The target was a flavin reductase from Hyphomonadaceae, or possibly one domain of it. The site in question combined a helical stretch, neighboring strands and two loops, and the binder was a nanobody of 121 residues. Every structure and outcome we will discuss was computed, and none was measured.

Here is the target sequence: MTNDSQSFRAAMAQLGSAVCILSTGGPAGRYGITASAVTAVSDDPPSLIVCVNRNSGANAAIKTNGRLCVNVLSCDQETVSAAFSNPSVVPARRFDTGEWQDSPIGNPVLAETAAYFDCEVDKAVEYGTHTVFFCKALDISVSQATTCLIYQGRAYHKIEGFG

And here is the starting nanobody: QVQLQESGGGVVGPGGSLRLACAFSGRIDDRYIMAWFRQTPGEERDFVAAINLKNGITSYGDFVEGRFTITRDNAKNTVNLQMNFLKPEDTADYYCAAWNVRYYSKEEVYWGQGTQVTVSS

The predicted pose of the binder on its target:
């Protein structure tokens, strides 16, 4: 590891990001992973990208199943974030935390999230240690009752509005 | 109706190569993933390799370790599995499979009849 890697991670830690669970289901089984490398690409068609480490079991599962759901965690779902980022928990057992239901296309979807994007994988690009998945959103839900969980400064935060 | 037919199995020595083919017919379009699984007697089917027909994304089971390559031939409606550096542990029945990435169904996977690969020790 070089000082450049440490500087990069330190700077990225200052960039606040919504915490998501990427979930996939299908013939490869159910896999899920906590992620924050998610961003919009287009709103017509509704599309986003997610970046997943090539060494993660979720990476292979997403490629094999061909689909994934982006579950934008609510501010009260830190426990789910912890379960899905814990390498000691067997992938299938991660879903014991939170309430999950299968979407019509077969992805696990988390209840009570701030939003979710239920997607098919349209394209994948290998770059460095990660795969960039281009995802076409087929079904989208937004909660009016909650705000998202933020990760910044290597810590979780809840968003409080002005008011 | 989707139909899948495997071919190319056989007997080979350790370190050898085989090429499996899966011919598919029926309504398979670019929303489908085609895959290979394998099964030894008394065990569950193991994932070997998959290819997404729309975008060409491939994936492989961990035990493959770079030895197998999945490809498609649109002109022949086939998906092929090139298997190199075969080991006795690769001895199994190999099954072609297909599923739709958008279609919700309890019966979402189509299966072929299988083809036997034997790697003699």
């Amino acid at each position: 590891m070089t000082n450049d890697s440490q500087s990069f991670r330190a700077a990225m830690a200052q960039l606040g990001s919504a915490v998501c669970i990427l979930s996939t289901g299908g013939p490869a089984g159910r896999y899920g992973i906590t992620a924050s490398a998610v961003t919009a690409v287009s709103d017509d068609p509704p599309s986003l990208i997610v970046c997943v480490n090539r060494n993660s079991g979720a990476n292979a599962a997403i490629k094999t199943n061909g689909r994934l759901c982006v579950n934008v965690l609510s501010c009260d779902q830190e426990t789910v974030s912890a379960a899905f980022s814990n390498p000691s928990v067997v992938p299938a057992r991660r879903f014991d935390t939170g309430e999950w239901q299968d979407s019509p296309i077969g992805n696990p979807v988390l209840a009570e999230t701030a939003a979710y994007f239920d997607c098919e994988v349209d394209k994948a690009v290998e770059y460095g240690t990660h795969t960039v998945f281009f995802c076409k959103a087929l079904d989208i839900s937004v909660s009016q009752a909650t705000t998202c969980l933020i990760y910044q400064g290597r810590a979780y935060h809840k968003i409080e509005g002005f008011g | 109706q989707v139909q899948l037919q495997e071919s190319g199995g056989g007997v080979v020595g350790p370190g050898g190569s085989l090429r499996l083919a899966c011919a598919f017919s029926g309504r398979i379009d670019d929303r489908y993933i085609m895959a290979w699984f394998r099964q030894t007697p008394g065990e569950e089917r193991d994932f070997v390799a998959a290819i997404n027909l729309k975008n060409g994304i491939t994936s492989y089971g961990d035990f493959v370790e770079g030895r197998f390559t999945i490809t498609r031939d649109n002109a022949k409606n086939t998906v092929n599995l090139q298997m190199n550096f075969l080991k006795p542990e690769d001895t199994a029945d190999y099954y072609c499979a297909a599923w739709n990435v958008r279609y919700y169904s309890k019966e979402e996977v189509y299966w072929g009849q299988g083809t036997q690969v034997t790697v003699s020790s």

We number sequentially along each chain, without an antibody numbering scheme. In the starting model, the binder's CDR2 lay along a target strand: K54 formed salt bridges with the target's E120 and D122, N55 hydrogen-bonded to the backbone of V121 and D122, and I57 rested against K63, K123 and A124. The binder's S59 and framework F47 met the target's helical T64. From CDR3, W99 touched the target's P27 and T64, N100 made a backbone hydrogen bond with R67, V101 lay against G66, R102 paired with E120, and Y104 met the target's P104.

Round one combined the substitutions I33Q and R102N, and the prediction against this target was strongly unfavorable. No reliable complex emerged. The binder's I33, in CDR1, had only grazed target residues K63 to G66, whereas R102 had contacted L138 and paired with E120. Asparagine is shorter and uncharged, so losing that salt bridge was a plausible cause, though the two substitutions could not be separated.

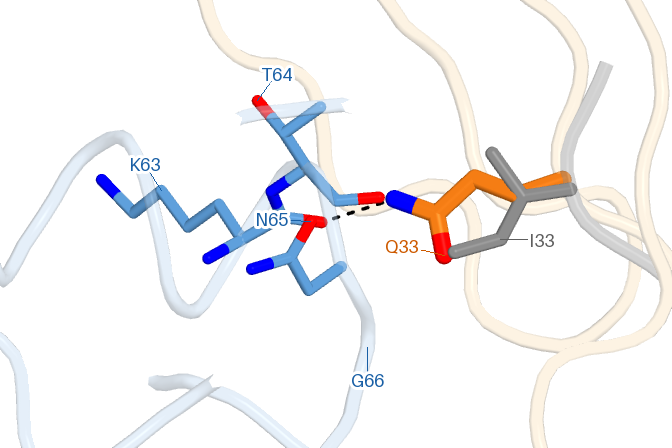
I33Q beside the target's K63, T64, N65 and G66, with the old side chain in gray, the new one in orange and target residues in blue. Throughout, dashed lines are the polar contacts of just the one model drawn; some don't hold up in repeat predictions, and the text doesn't count them.

Round two brought W99H and E108N, both in CDR3, and gave a predicted better binder. Where tryptophan had simply leaned on the target's P27 and T64, histidine touched P27 and N65 and hydrogen-bonded to R67 and the backbone of T64. Position 108 made no lasting contact in either form. The binder's F37 now reached P27 and its A50 reached T64, while Y104 traded its backbone bond with P104 for one with I105. A smaller, more polar ring may have let the surfaces settle together, although E108N could have contributed. This became the current lead.

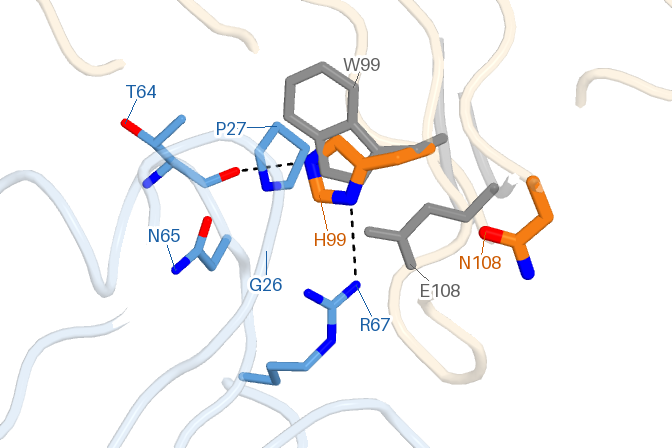
W99H and E108N, with the target's G26, P27, T64, N65 and R67.

When R102I and Y104I were applied in round three, predicted binding went down sharply. The model found no dependable pose. The binder's Y104 had spread across the target's G25, G26, P27, R67 and G106, a surface that a short, branched isoleucine would probably struggle to cover. Isoleucine at 102 also had no charge to offer E120. We kept the current lead.

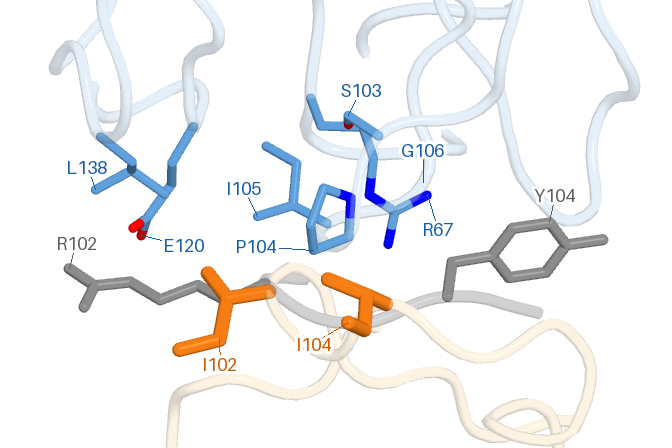
Y104I and R102I laid onto the earlier design's pose, with the target's R67, P104, I105, E120 and L138.

With I57S and V101E, in round four, the modelled interface was far worse than that of the current lead. Its placement became uncertain. Serine removed most of the nonpolar side chain that had lain against the target's K63, K123 and A124. The binder's V101 had sat against the target's E120, so glutamate there may have brought two negative charges together. Either could have done the damage.

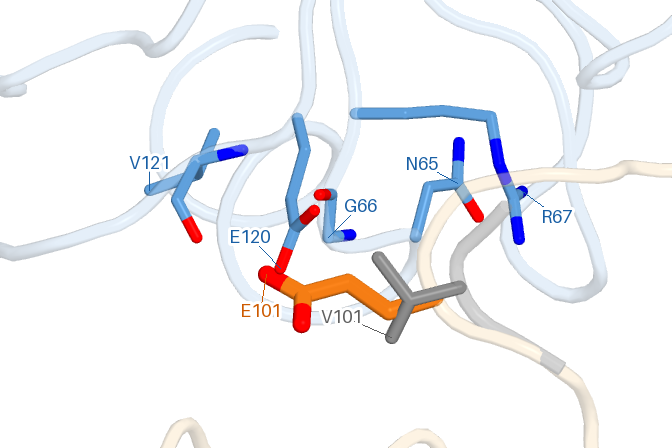
V101E laid onto the earlier design's pose, near the target's G66, R67 and E120.

Round five tried I57V and T58I in CDR2, and predicted engagement with the target remained about steady. Valine kept the contacts with the target's K63 and A124 but lost K123, and position 58 merely brushed K63 before and after. A slightly smaller hydrophobic residue at 57 thus seemed tolerable, but neither substitution was carried forward.

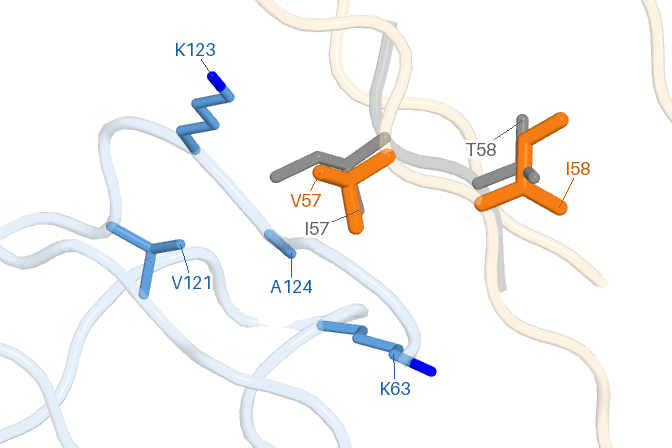
I57V and T58I, with the target's K63, V121, K123 and A124.

In round six, T58Q with R102W had essentially no predicted effect. The binder's Q58 stayed at the margin of the target's K63. Tryptophan at 102 gave up the salt bridge and the L138 contact, yet still lay against E120 and hydrogen-bonded to it. It also removed a positive charge from near the target's K136. This suggested that a large hydrogen-bond donor could stand in for arginine. The current lead stayed.

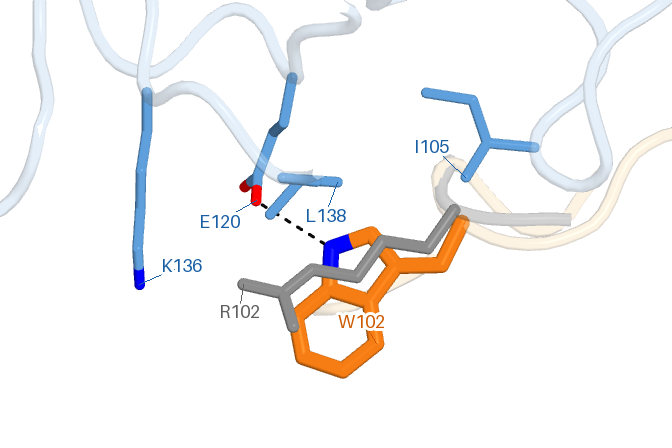
R102W among the target's I105, E120, K136 and L138.

Round seven paired S59N with Y104F and produced a much worse binder in the prediction. Asparagine kept the hydrogen bond to the target's T64 and added one to the backbone of A60. Phenylalanine retained most of tyrosine's contacts but lost G25 and G106. Elsewhere, the binder's F37 and A50 came away from P27 and T64. The missing hydroxyl or the bulkier residue at 59 may have shifted the fit, but the contacts did not clearly explain so large a drop.

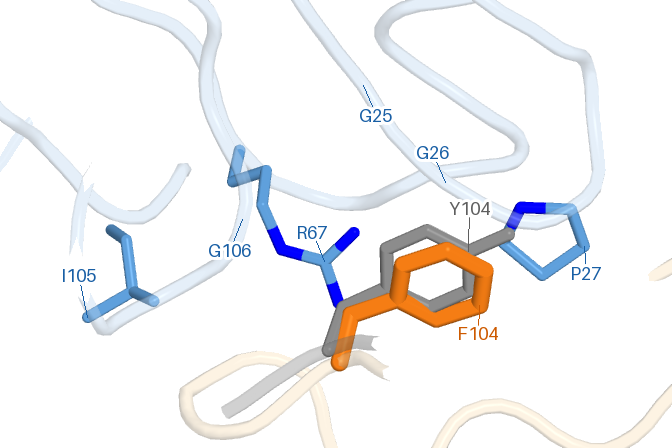
Y104F with the target's G25, G26, P27, R67, I105 and G106.

Applying N100I and Y104R in round eight sent predicted binding a long way down. The binder's I100 made no stable contact, and R104 only skimmed the target's I105 and L138. Both position 100 and H99 lost their hydrogen bonds to the target's R67. A flexible, positive side chain presumably made a poor replacement for a ring that had lain against an arginine, though N100I may have shared the blame.

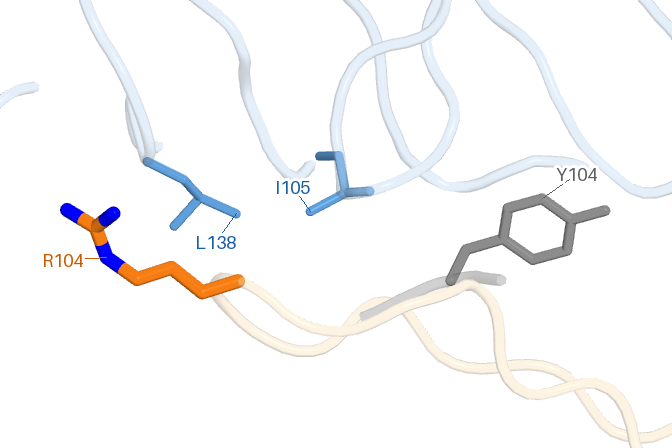
Y104R near the target's I105 and L138, with the old binder laid onto the new pose.

Round nine combined I33L with Y104R, and the computed interface was far poorer than the current lead's. This time no trustworthy pose was found. Arginine again replaced the binder's broadly engaged tyrosine, consistent with the previous round, so we could say little about leucine at the lightly touching position 33.

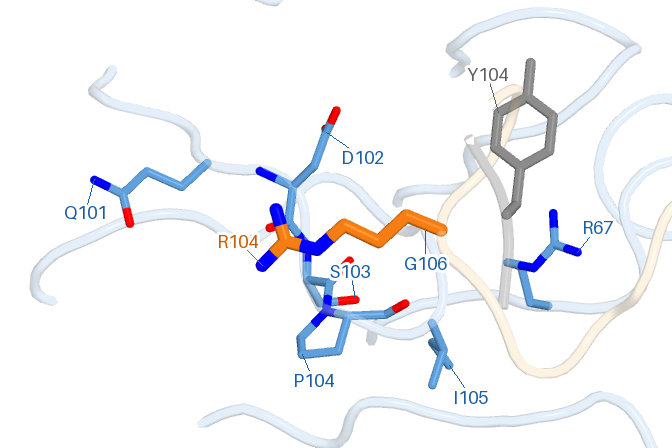
Y104R laid onto the earlier design's pose, beside the target's R67 and residues Q101 to G106.

With V101T and Y104K, in round ten, predicted engagement faded markedly. Threonine kept the backbone bond to the target's R67 and touched G66 instead of E120. Lysine made only glancing contacts with R67 and the target's D102 to G106. The binder's Y103 gained a backbone bond to R67, but H99 lost its own hydrogen bond there. Again, a flexible cation appeared unable to do the ring's job.

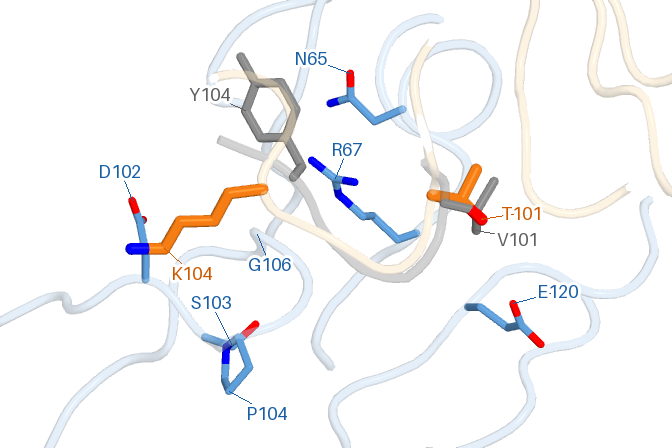
Y104K and V101T, with the target's N65, R67, P104, G106 and E120.

Round eleven tested Y104N alone, and it was predicted to be highly unfavorable. Asparagine made just a backbone bond with the target's P104. The binder's H99 and N100 lost their bonds to R67 and R102 stopped resting on E120, with only a new backbone bond from Y103 to R67 in return. This single substitution isolated the importance of Y104, which apparently steadied much of CDR3. We still held the design from round two.

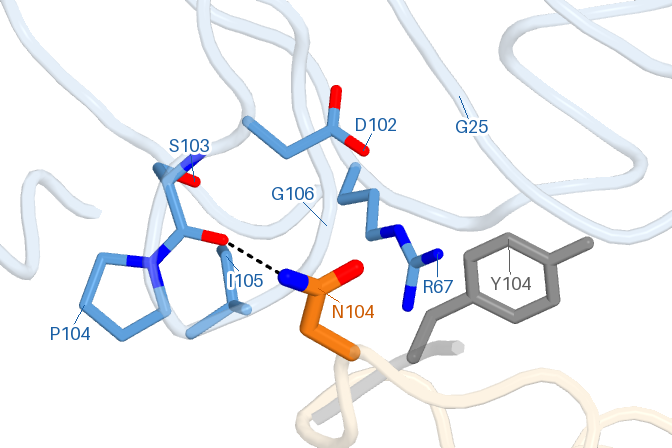
Y104N near the target's G25, R67 and residues D102 to G106.

Round twelve introduced K54R and Y103R, yielding what was expected to be a better binder. The binder's R54 kept both salt bridges to the target's E120 and D122, and added contact with D122 and a hydrogen bond to the backbone of V121, despite lying near the positive K136. Position 103 hardly touched the target's P104 and I105 in either form. Arginine's broad, donor-rich tip at 54 was the likelier explanation, though it was not tested alone. Both substitutions entered the current lead.

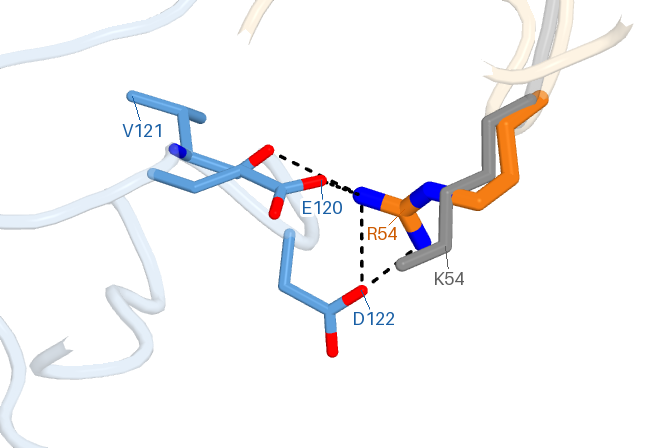
K54R with the target's E120, V121 and D122.

Once I33Y and I57V were applied in round thirteen, predicted binding fell steeply. The complex could not be placed with confidence. Since valine at 57 had been tolerated in round five, suspicion fell on the binder's Y33, which may have crowded the target's K63 to G66 or its own neighbors.

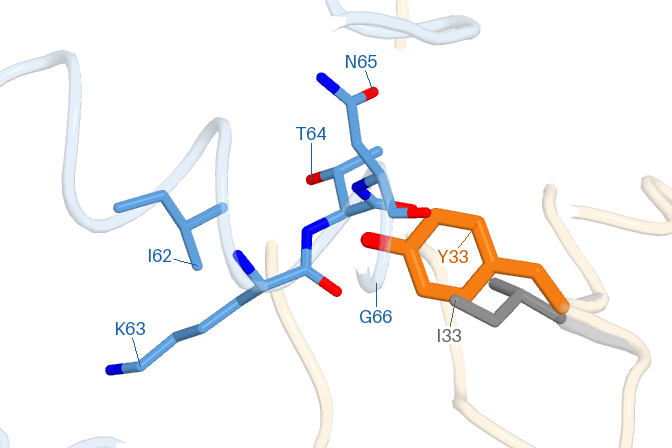
I33Y laid onto the earlier design's pose, beside target residues I62 to G66.

For R54Y with R102N, in round fourteen, the predicted interface was much worse than the current lead's. No convincing pose remained. These substitutions removed both binder arginines that had paired with the target's E120, along with the salt bridge to D122, probably leaving that acidic patch without adequate partners.

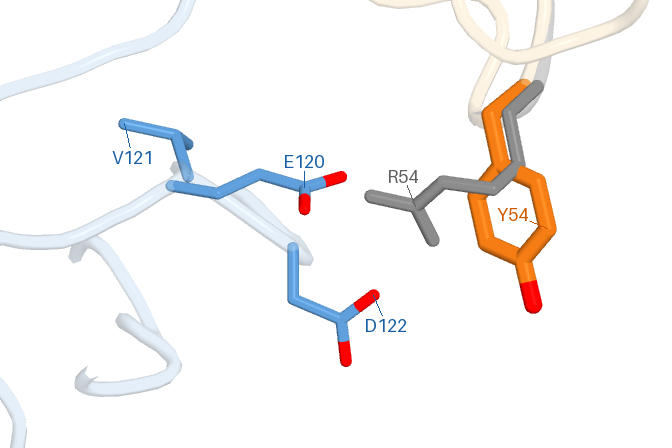
R54Y laid onto the earlier design's pose, with the target's E120, V121 and D122.

Round fifteen made the substitution M34I in CDR1, and predicted engagement intensified. Neither methionine nor isoleucine made a lasting contact with the target, so the contacts did not explain the gain. This position usually points into a nanobody's core, and isoleucine may have helped support the loops. The variant became the current lead.

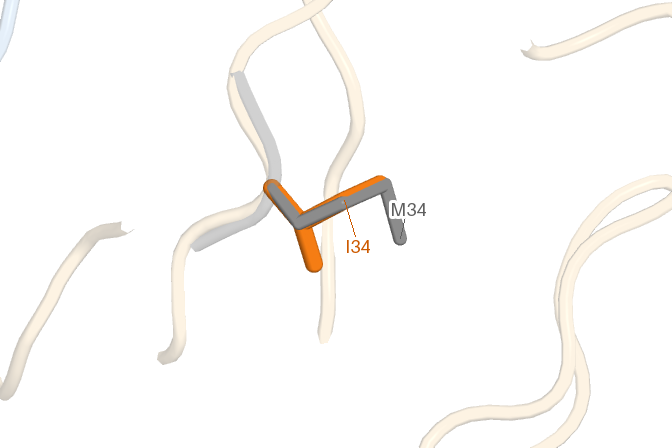
M34I, with no target residue close enough to be drawn.

That design was the best overall, carrying M34I, K54R, W99H, Y103R and E108N. It was predicted to be far better than the start, with a confidently modelled interface.

Here is its sequence: QVQLQESGGGVVGPGGSLRLACAFSGRIDDRYIIAWFRQTPGEERDFVAAINLRNGITSYGDFVEGRFTITRDNAKNTVNLQMNFLKPEDTADYYCAAHNVRRYSKENVYWGQGTQVTVSS

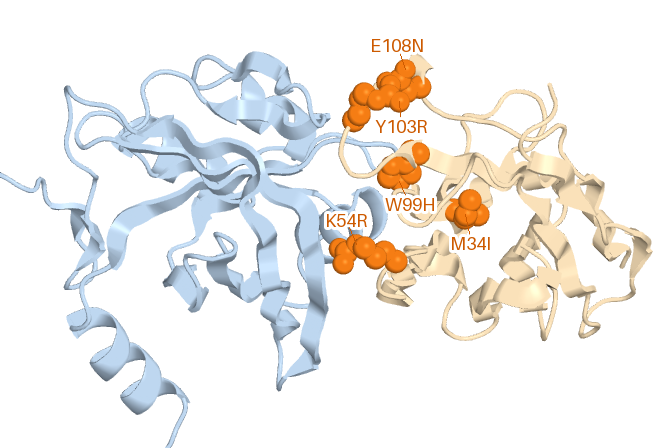
The whole final complex, with the target in pale blue, the binder in pale orange and side chains that differ from the start as orange spheres.

So what did this target want? The predictions favored tyrosine at binder position 104, lying across the target's G26, P27 and R67, and histidine at 99, hydrogen-bonding to T64 and R67. At the acidic E120 and D122, they favored arginine at 54 and a large donor at 102, either arginine or tryptophan. The best model also relied on N55 and the backbones of N100 and V101 for hydrogen bonds, a branched hydrophobic residue at 57, and F37, F47, A50 and S59 around the target's P27 and T64. Away from the interface, isoleucine was preferred to methionine at 34.

Above all, the predictions argued against replacing Y104. With less certainty, because those substitutions came in pairs, they also discouraged changing I33, shortening 102, removing the charge at 54, or putting serine at 57 or an acid at 101.